The target is a prokaryotic-type class I peptide chain release factors domain-containing protein from Planctomycetota.

Target sequence: MMYGMSSAEEYLVKSDDELLAECDIHIYKASGPGGQHRNKVSSAVRFKHRPTGISATANDSRSQHTNRRLGLTRLRMNLALRLRCPALPKRDELPSAVIECIFTPKKQVSACLKRLQVGRKDRRFWLVAAYLLDWVAAAEGRLSPVAQQMGISTGNLTTVLKSDRHLLAAAQEIRRNYNQRPIS

Starting binder sequence: QDFERAYQREDDRLMRQMFEQRRRLDARGASEEDFERMQDRFDRAFFRLERRHARERARAERRRQ

Predicted starting complex, target first:
């Protein structure tokens, strides 16, 4: 984790085109096992984000287009997980990306609470995750003060943090550093 | 200069290792979890390489002043 110098927000609010303009992009090609008899070509795309030195690589597909898309998503993930700028959420000034993912339930089971809903495939996921991690860090690993400021239940916040294993691992590391119990 | 060449050699080495491990996992029909572990391994290795490079660059800049 890299604290203090710049926030992940600064980069994660950018469009894909704007973010890519800050990256060095490398294409790597290699023959598969079995040499010339197989005539297989593997490819990879590696993004190196110049301002931060954070990188990501994708070699999941033979398609360079697919690997570019996956690599950029991984770069956004790595930015969210490795840049830390602790700040407390302010009830009246929640970021628009977070507000767009908070909904009032149609059935009022708990009329005073809203619901944070953002999935791993949502374009906003890693920007929202970066905010959550910064807020949890500022709250010294405590989840309930963060959830209270967001107007959501602690259970809802926990569910979102558990929705991705890298996000959960980052939240657990923050909590461990403040002697909090692991999220179960 | 010397640390820049070492950086490039290590970057190339990690890329080759990543391709090789991918090929091995493909050949044995490995699980999605195995591919995710490979990705995590190399993400961490590249992260350590970039941090080392940043430290070496900062050292070189201080010596120039």
């Amino acid at each position: 984790m890299m604290y203090g110098m710049s926030s992940a927000e600064e980069y994660l609010v950018k469009s894909d085109d704007e973010l890519l303009a800050e990256c060095d992009i490398h294409i790597y090609k290699a023959s598969g096992p079995g040499g010339q008899h197989r005539n297989k070509v593997s490819s990879a795309v590696r993004f190196k984000h110049r301002p931060t030195g954070i990188s990501a690589t994708a070699n999941d597909s033979r398609s360079q287009h697919t690997n570019r898309r996956l690599g950029l998503t991984r770069l956004r993930m790595n930015l969210a997980l490795r840049l830390r700028c602790p700040a407390l959420p302010k009830r009246d000034e929640l970021p628009s990306a977070v507000i767009e993912c908070i909904f009032t339930p149609k059935k009022q089971v708990s009329a005073c609470l809203k619901r944070l809903q953002v999935g791993r495939k949502d374009r906003r996921f890693w920007l929202v995750a970066a905010y959550l991690l910064d807020w949890v860090a500022a709250a010294e690993g405590r989840l309930s003060p963060v959830a209270q400021q967001m107007g959501i239940s602690t259970g809802n916040l926990t569910t979102v943090l558990k929705s991705d294993r890298h996000l959960l691992a980052a939240a657990q590391e923050i909590r461990r550093n403040y002697n909090q119990r692991p999220i179960s | 200069q010397d640390f820049e060449r070492a950086y490039q050699r290590e970057d190339d080495r990690l890329m080759r290792q990543m391709f090789e491990q991918r090929r091995r996992l493909d050949a044995r029909g490995a699980s999605e979890e195995d591919f995710e572990r490979m990705q995590d391994r190399f993400d961490r290795a590249f992260f350590r390489l970039e941090r080392r490079h940043a430290r070496e660059r900062a050292r070189a800049e201080r010596r120039r002043q």

Every structure below, and every gain, loss or tie in binding, was estimated by computation and not measured in a laboratory.

## Round 1

The first edit was p.Phe47Tyr/p.Glu50Gln/p.Arg51Lys, all on the binder's second helix. Phe47 lay against target Arg82. Glu50 formed a salt bridge with target Arg46 and rested on Lys48 and Gly53, while Arg51 had no steady contact.

Introduced into this binder, p.Phe47Tyr/p.Glu50Gln/p.Arg51Lys was predicted to be a large setback for binding. The model no longer settled on one way of docking, so there were no new contacts to read. Glutamine has no charge to pair with Arg46, which may have contributed, but the three changes were not separated. The starting design remained the best so far.

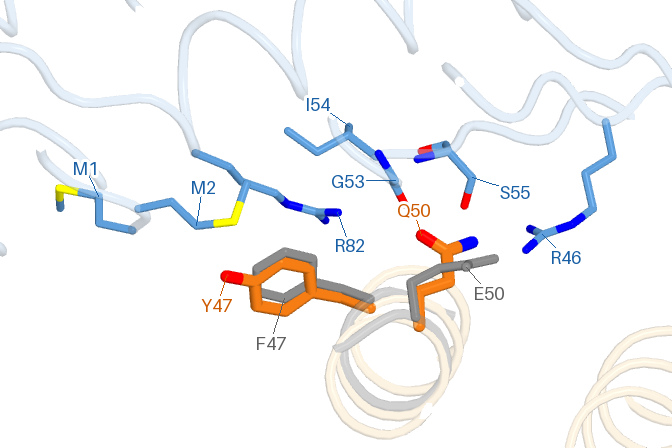
Binder edits p.Phe47Tyr and p.Glu50Gln laid onto the earlier design's pose, with old side chains in gray, new ones in orange and target residues, including Arg46, Gly53 and Arg82, in blue. In every panel, a dashed line is a polar contact in that particular model; the text follows the consensus of the predictions, so the two can differ.

## Round 2

Next came p.Phe46Tyr/p.Glu50Asp, again on helix 2. Phe46 lay against target Arg46, the same residue that Glu50 paired with.

For the p.Phe46Tyr/p.Glu50Asp variant, predicted binding to the target probably persisted about unchanged, so the best design so far stayed as it was. Tyr46 still covered Arg46 and also reached target Thr57. Asp50 kept the salt bridge and the contact with Lys48, lost Gly53 and gained a hydrogen bond to Ser55. Elsewhere, binder Tyr7 moved its hydrogen bond from target Lys48 to Arg46. The likely reason for the tie is that both edits preserved the essentials: an aromatic ring at 46 and a negative charge at 50.

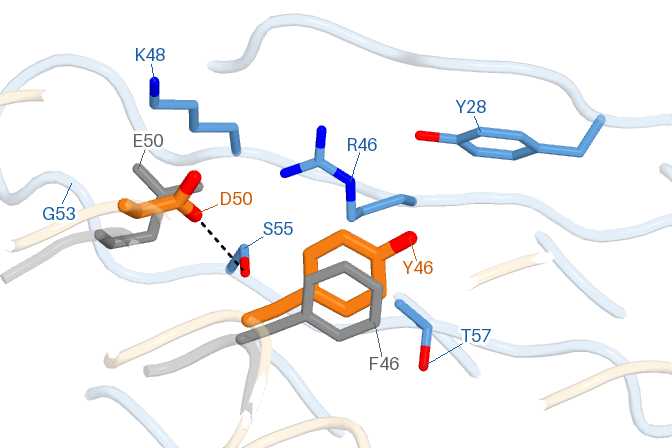
Binder edits p.Phe46Tyr and p.Glu50Asp beside target Arg46, Lys48, Ser55 and Thr57.

## Round 3

The edit was p.Arg23Leu/p.Asp40Lys/p.Glu50Asp. On helix 1, Arg23 only grazed target Ala30. On helix 2, Asp40 formed a salt bridge with target Arg165 and a hydrogen bond to His166, and Glu50 held Arg46 as before.

Consequence of p.Arg23Leu/p.Asp40Lys/p.Glu50Asp: weakened binding, by prediction. Leu23 made no steady contact, and Lys40 kept only a glancing touch on His166. Asp50 retained its salt bridge, and binder Phe19 lost target Ser43 and Ala44. Lysine at 40 put a positive charge where a negative one had faced Arg165, a plausible cause of the loss, though not an isolated one. The best design so far was unchanged.

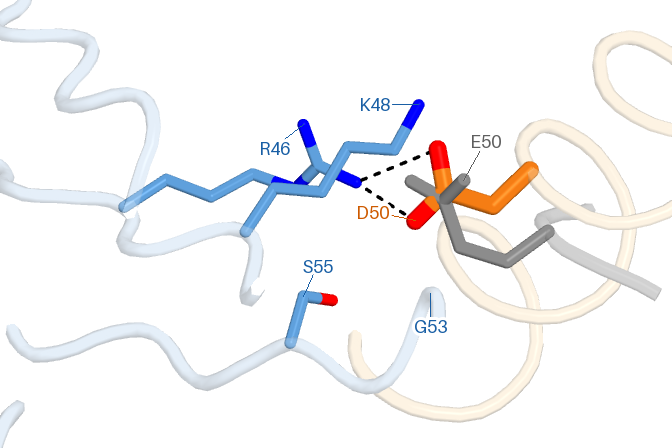
Binder edit p.Glu50Asp beside target Arg46, Lys48, Gly53 and Ser55.

## Round 4

This round tried p.Tyr7Trp/p.Phe19Val/p.Glu36Ile. On helix 1, Tyr7 hydrogen-bonded to target Lys48, and Phe19 covered Tyr28, Ala30, Ser42, Ser43 and Ala44. On helix 2, Glu36 formed a salt bridge with Arg165.

Regarding the target, the p.Tyr7Trp/p.Phe19Val/p.Glu36Ile variant was predicted to be a better binder than the running best, and all three edits were carried forward. Trp7 had no steady contact, Val19 kept only Ala30, and Ile36 merely brushed Arg165. Meanwhile, binder Gln8 gained a hydrogen bond to target Lys48, and Asp12 gained one to Tyr28. With so many direct contacts lost, the contact list does not explain the gain, which belongs to the trio as a whole.

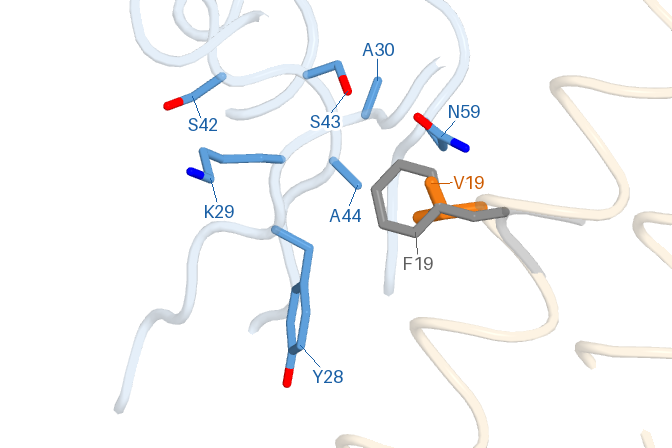
Binder edit p.Phe19Val beside target Tyr28, Ala30, Ser42, Ser43 and Ala44.

## Round 5

The edit was p.Glu20Asp/p.Phe46Ile/p.Glu50Gly. Glu20, on helix 1, touched nothing steadily. On helix 2, Phe46 now lay against target Arg46 and Thr57. Glu50 had shifted in the new best design: it paired with Arg82, hydrogen-bonded to Tyr3 and Ser55, and rested on Ile54.

Introduced into this binder, p.Glu20Asp/p.Phe46Ile/p.Glu50Gly was modelled as a severe setback for binding, with no dependable docked arrangement. Glycine has no side chain to replace any of Glu50's contacts, which probably mattered, although the loss of the ring at 46 came with it. The round 4 design stayed in place.

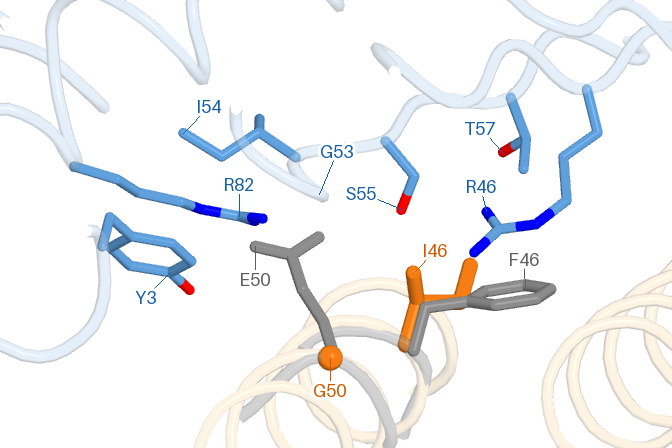
Binder edits p.Phe46Ile and p.Glu50Gly laid onto the earlier design's pose, near target Tyr3, Arg46, Ser55, Thr57 and Arg82.

## Round 6

Two neighbors on helix 2 changed in p.Phe46Tyr/p.Phe47Gln. Phe46 lay against target Arg46 and Thr57, and Phe47 against Met2 and Arg82.

For the p.Phe46Tyr/p.Phe47Gln variant, binding to the target probably deteriorated sharply, according to the predictions, and the docked position became uncertain. The best design so far was kept. Tyrosine at 46 had been tolerated in round 2, though in a different background and beside a different partner. The contacts do not show which edit was at fault.

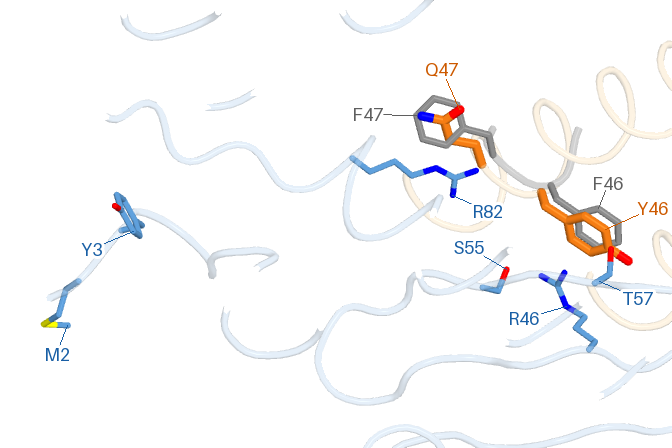
Binder edits p.Phe46Tyr and p.Phe47Gln near target Met2, Tyr3, Arg46, Thr57 and Arg82.

## Round 7

The edit p.Met15Glu/p.Arg22Lys fell on helix 1. Met15 nestled against target Tyr28, Arg46 and Thr57, while Arg22 lightly met Asn59 and Asp60.

Consequence of p.Met15Glu/p.Arg22Lys: greatly weakened binding, as computed, without a trustworthy pose. The best design so far did not change. Arg22Lys kept its positive charge, whereas Met15Glu put a charge in place of a nonpolar side chain, perhaps the costlier change. The pair was never split to check.

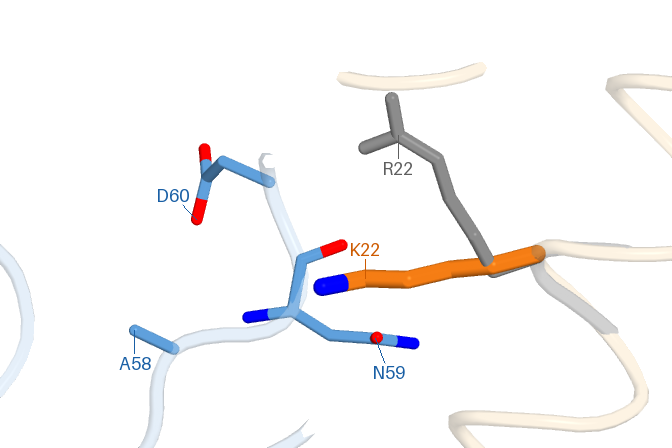
Binder edit p.Arg22Lys laid onto the earlier design's pose, near target Ala58, Asn59 and Asp60.

## Round 8

Three helix 1 residues changed in p.Met18Ser/p.Arg22Asn/p.Arg23Thr. All had light contacts: Met18 with target Thr57 and Asn59, Arg22 with Asn59 and Asp60, and Arg23 with Ser31.

Regarding the target, the p.Met18Ser/p.Arg22Asn/p.Arg23Thr variant was predicted to be a far worse binder than the running best, which therefore stood. No reliable pose emerged. All three replacements are shorter, so the helix may have lost its reach toward the target, but the edits cannot be told apart.

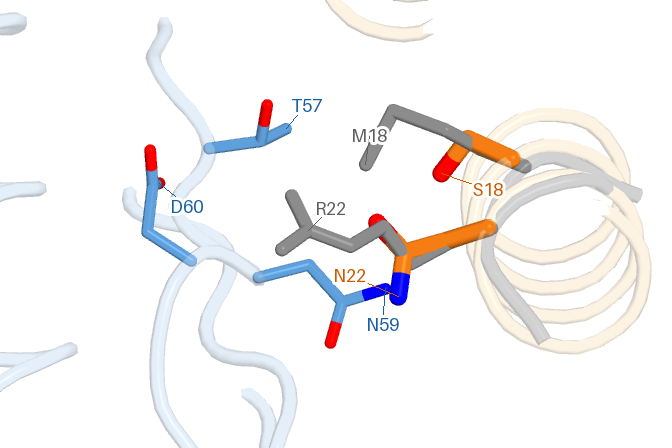
Binder edits p.Met18Ser and p.Arg22Asn laid onto the earlier design's pose, near target Thr57, Asn59 and Asp60.

## Round 9

The edit was p.Gln8Lys/p.Arg16Ala/p.Glu50Asp. On helix 1, Gln8 rested on target His26 and hydrogen-bonded to Lys48, while Arg16 had no steady contact. Glu50, on helix 2, held Tyr3, Ile54, Ser55 and Arg82.

Introduced into this binder, p.Gln8Lys/p.Arg16Ala/p.Glu50Asp was expected to be a major setback for binding, so none of it was carried forward. The binder shifted on the target. Lys8 only skimmed His26, Ala16 met Tyr28, and Asp50 paired with Arg46 and kept Ser55 but lost Tyr3 and Arg82. Binder Asp11 also lost its salt bridge with target Lys48. Lysine at 8 brought a positive charge near Lys48, one possible factor among several.

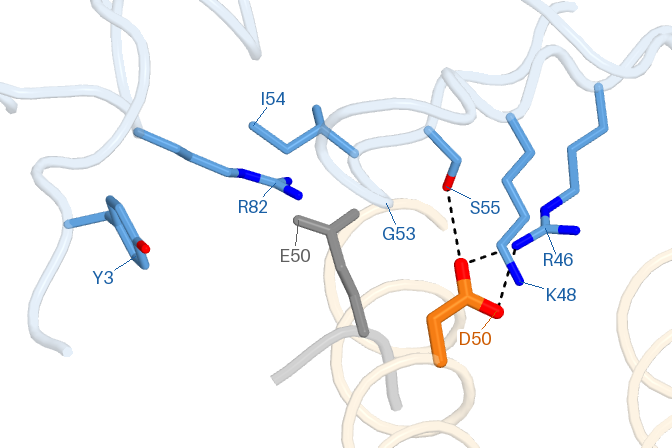
Binder edit p.Glu50Asp near target Tyr3, Arg46, Ser55 and Arg82.

## Round 10

Helix 1 changed again, with p.Met18Gln/p.Glu20Tyr/p.Arg23Gln. Met18 and Arg23 still made only light contacts, with target Thr57 and Asn59 and with Ser31, respectively. Glu20 made none.

For the p.Met18Gln/p.Glu20Tyr/p.Arg23Gln variant, binding to the target probably improved, by prediction, and all three edits joined the best design. Gln18 now rested on Thr57 and hydrogen-bonded to it. Tyr20 still had no steady contact, and Gln23 grazed Ala30 and Ser31. Glutamine can hydrogen-bond to Thr57 where methionine's side chain is poorly suited to it, a likely contribution to a shared gain.

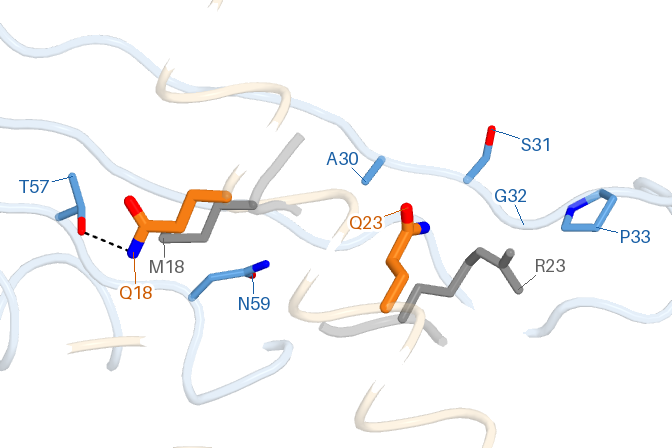
Binder edits p.Met18Gln and p.Arg23Gln beside target Ala30, Ser31, Thr57 and Asn59.

## Round 11

The edit was p.Asp26Glu/p.Phe47Asp. Asp26, on helix 1, had no steady contact. Phe47, on helix 2, lay against target Tyr3 and Arg82, and its backbone hydrogen-bonded to Tyr3.

Consequence of p.Asp26Glu/p.Phe47Asp: strengthened binding, as predicted, and both edits were carried forward. Glu26 still touched nothing steadily. Asp47 kept the old contacts and added a salt bridge with Arg82 and a side-chain hydrogen bond to Tyr3. Binder Glu50 also regained its salt bridge with target Arg46. A negative charge facing Arg82 is the likeliest reason, though the edits were tested together.

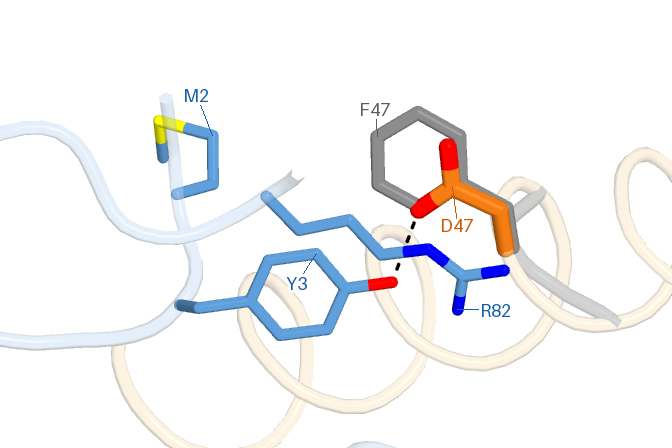
Binder edit p.Phe47Asp beside target Met2, Tyr3 and Arg82.

## Round 12

This round tried p.Met15Leu/p.Phe46Lys. Met15, on helix 1, and Phe46, on helix 2, both lay against target Arg46 and Thr57, and Met15 also touched Tyr28.

Regarding the target, the p.Met15Leu/p.Phe46Lys variant was predicted to be a much worse binder than the running best, which was retained. The docked pose was not dependable. Lysine at 46 replaced a ring with a positive charge close to Arg46, where like charges would repel. That may outweigh the milder change at 15, but the pair leaves it open.

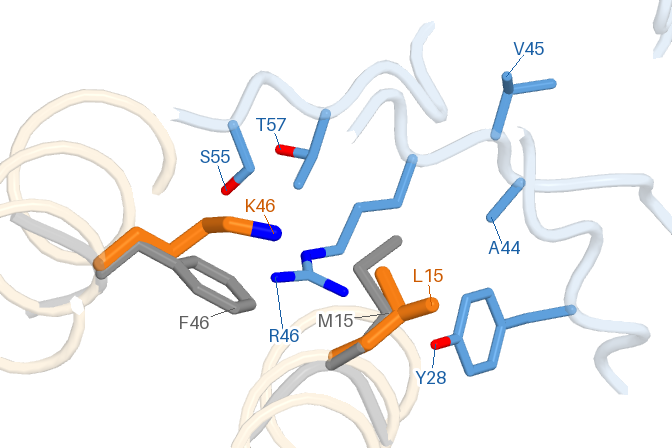
Binder edits p.Met15Leu and p.Phe46Lys laid onto the earlier design's pose, near target Tyr28, Arg46 and Thr57.

## Round 13

The edit was p.Gln23Met/p.Asp40Gln. On helix 1, Gln23 rested on target Ala30, and its side chain hydrogen-bonded to the backbone of Ser31. On helix 2, Asp40 paired with Arg165 and hydrogen-bonded to His166.

Introduced into this binder, p.Gln23Met/p.Asp40Gln was predicted to be a large setback for binding, leaving the round 11 design as the best so far. The binder moved: Met23 landed on target His37, and Gln40 only skimmed His166. Binder Asp11 lost its salt bridge with Lys48, and Asp12 its hydrogen bond to Tyr28. Uncharged glutamine could not replace Asp40's salt bridge, a probable part of the cost.

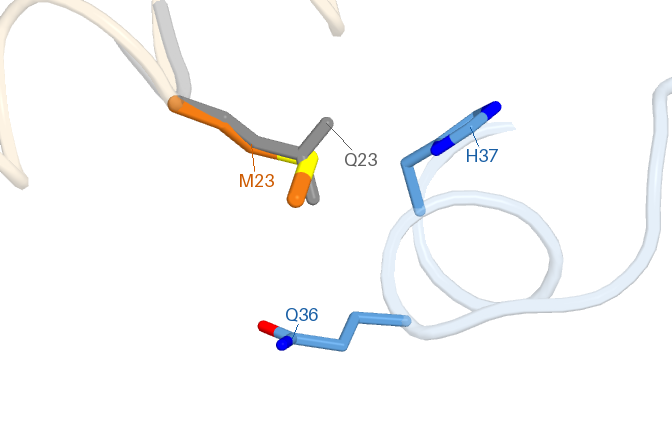
Binder edit p.Gln23Met near target Gln36 and His37, with the old binder laid onto the new pose.

## Round 14

Helix 2 took all of p.Ile36Leu/p.Gln39Met/p.Arg51Asp. Ile36 brushed target Arg165. Gln39 hydrogen-bonded to Arg74 and to both the side chain and backbone of Thr57, and Arg51 rested on Tyr3.

For the p.Ile36Leu/p.Gln39Met/p.Arg51Asp variant, binding to the target probably deteriorated badly, by prediction, with no settled pose. Nothing was carried forward. Methionine is a poor substitute for glutamine's hydrogen bonding, which may explain part of the loss, but the other two edits remain possible causes.

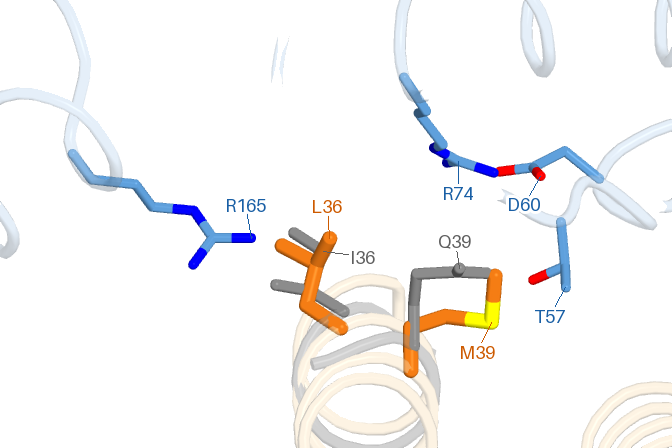
Binder edits p.Ile36Leu and p.Gln39Met laid onto the earlier design's pose, near target Thr57, Arg74 and Arg165.

## Round 15

The edit was p.Asp11Phe/p.Gln18Arg/p.Glu50Asp. On helix 1, Asp11 formed salt bridges with target Arg46 and Lys48, and Gln18 hydrogen-bonded to Thr57. On helix 2, Glu50 paired with Arg46 and Arg82 and also held Tyr3, Gly53, Ile54 and Ser55.

Consequence of p.Asp11Phe/p.Gln18Arg/p.Glu50Asp: heavily weakened binding, as modelled, and again no clear docked position. Phenylalanine at 11 removed a negative charge facing two positive target residues, a likely but unisolated cause. The best design so far held.

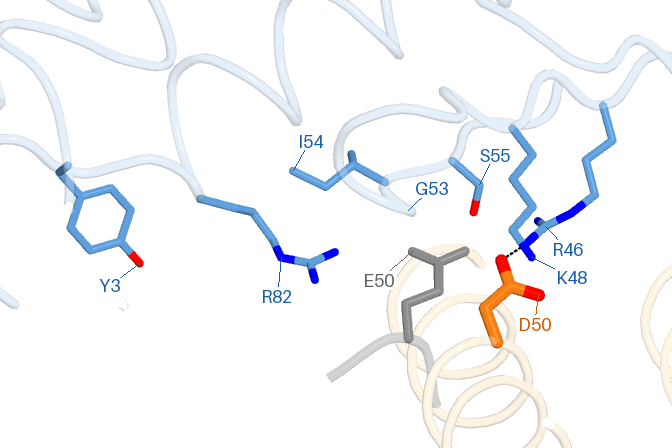
Binder edit p.Glu50Asp near target Tyr3, Arg46, Ser55 and Arg82.

## What this target wants from a binder

The overall best was the round 11 design, predicted to bind far better than the start. It carries p.Tyr7Trp/p.Phe19Val/p.Glu36Ile/p.Met18Gln/p.Glu20Tyr/p.Arg23Gln/p.Asp26Glu/p.Phe47Asp.

Final binder sequence: QDFERAWQREDDRLMRQQVYQRQRLEARGASEEDFIRMQDRFDRAFDRLERRHARERARAERRRQ

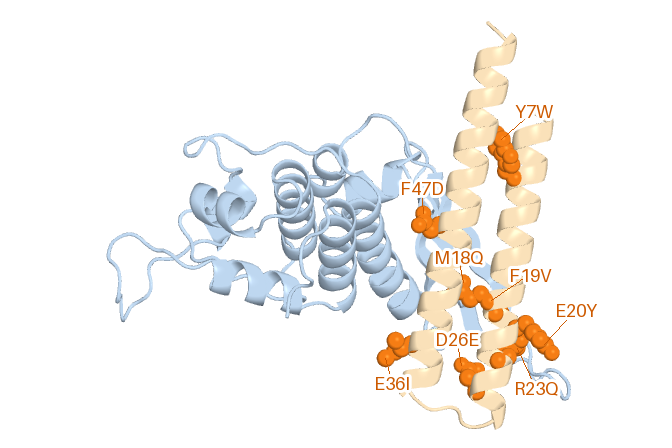
The whole final complex, with the target in pale blue, the binder in pale orange and the side chains that differ from the start shown as orange spheres.

The predictions favor negative charge on the binder opposite the target's positive residues: Asp11 facing Arg46 and Lys48, Asp40 facing Arg165, Asp47 facing Arg82, and Glu50 facing Arg46 and Arg82. Neutral or positive replacements at 11, 40 and 50 appeared only in losing combinations. Aspartate at 50 tied once and then lost three times in company, so glutamate looks safer. Not every salt bridge is needed, since Glu36 gave way to isoleucine in a winning trio.

Between these charges, the predictions favor methionine at 15 and an aromatic ring at 46, against target Tyr28, Arg46 and Thr57. Tyrosine at 46 remains uncertain, having tied once and lost once. Glutamine suits 18, 23 and 39, where it can hydrogen-bond around Thr57, Ser31 and Arg74.

The things to avoid are added positive charge near Arg46, Lys48 or Arg165, and short side chains at 18, 22 and 23. Because every round combined edits, these are leanings to test one position at a time, not settled rules.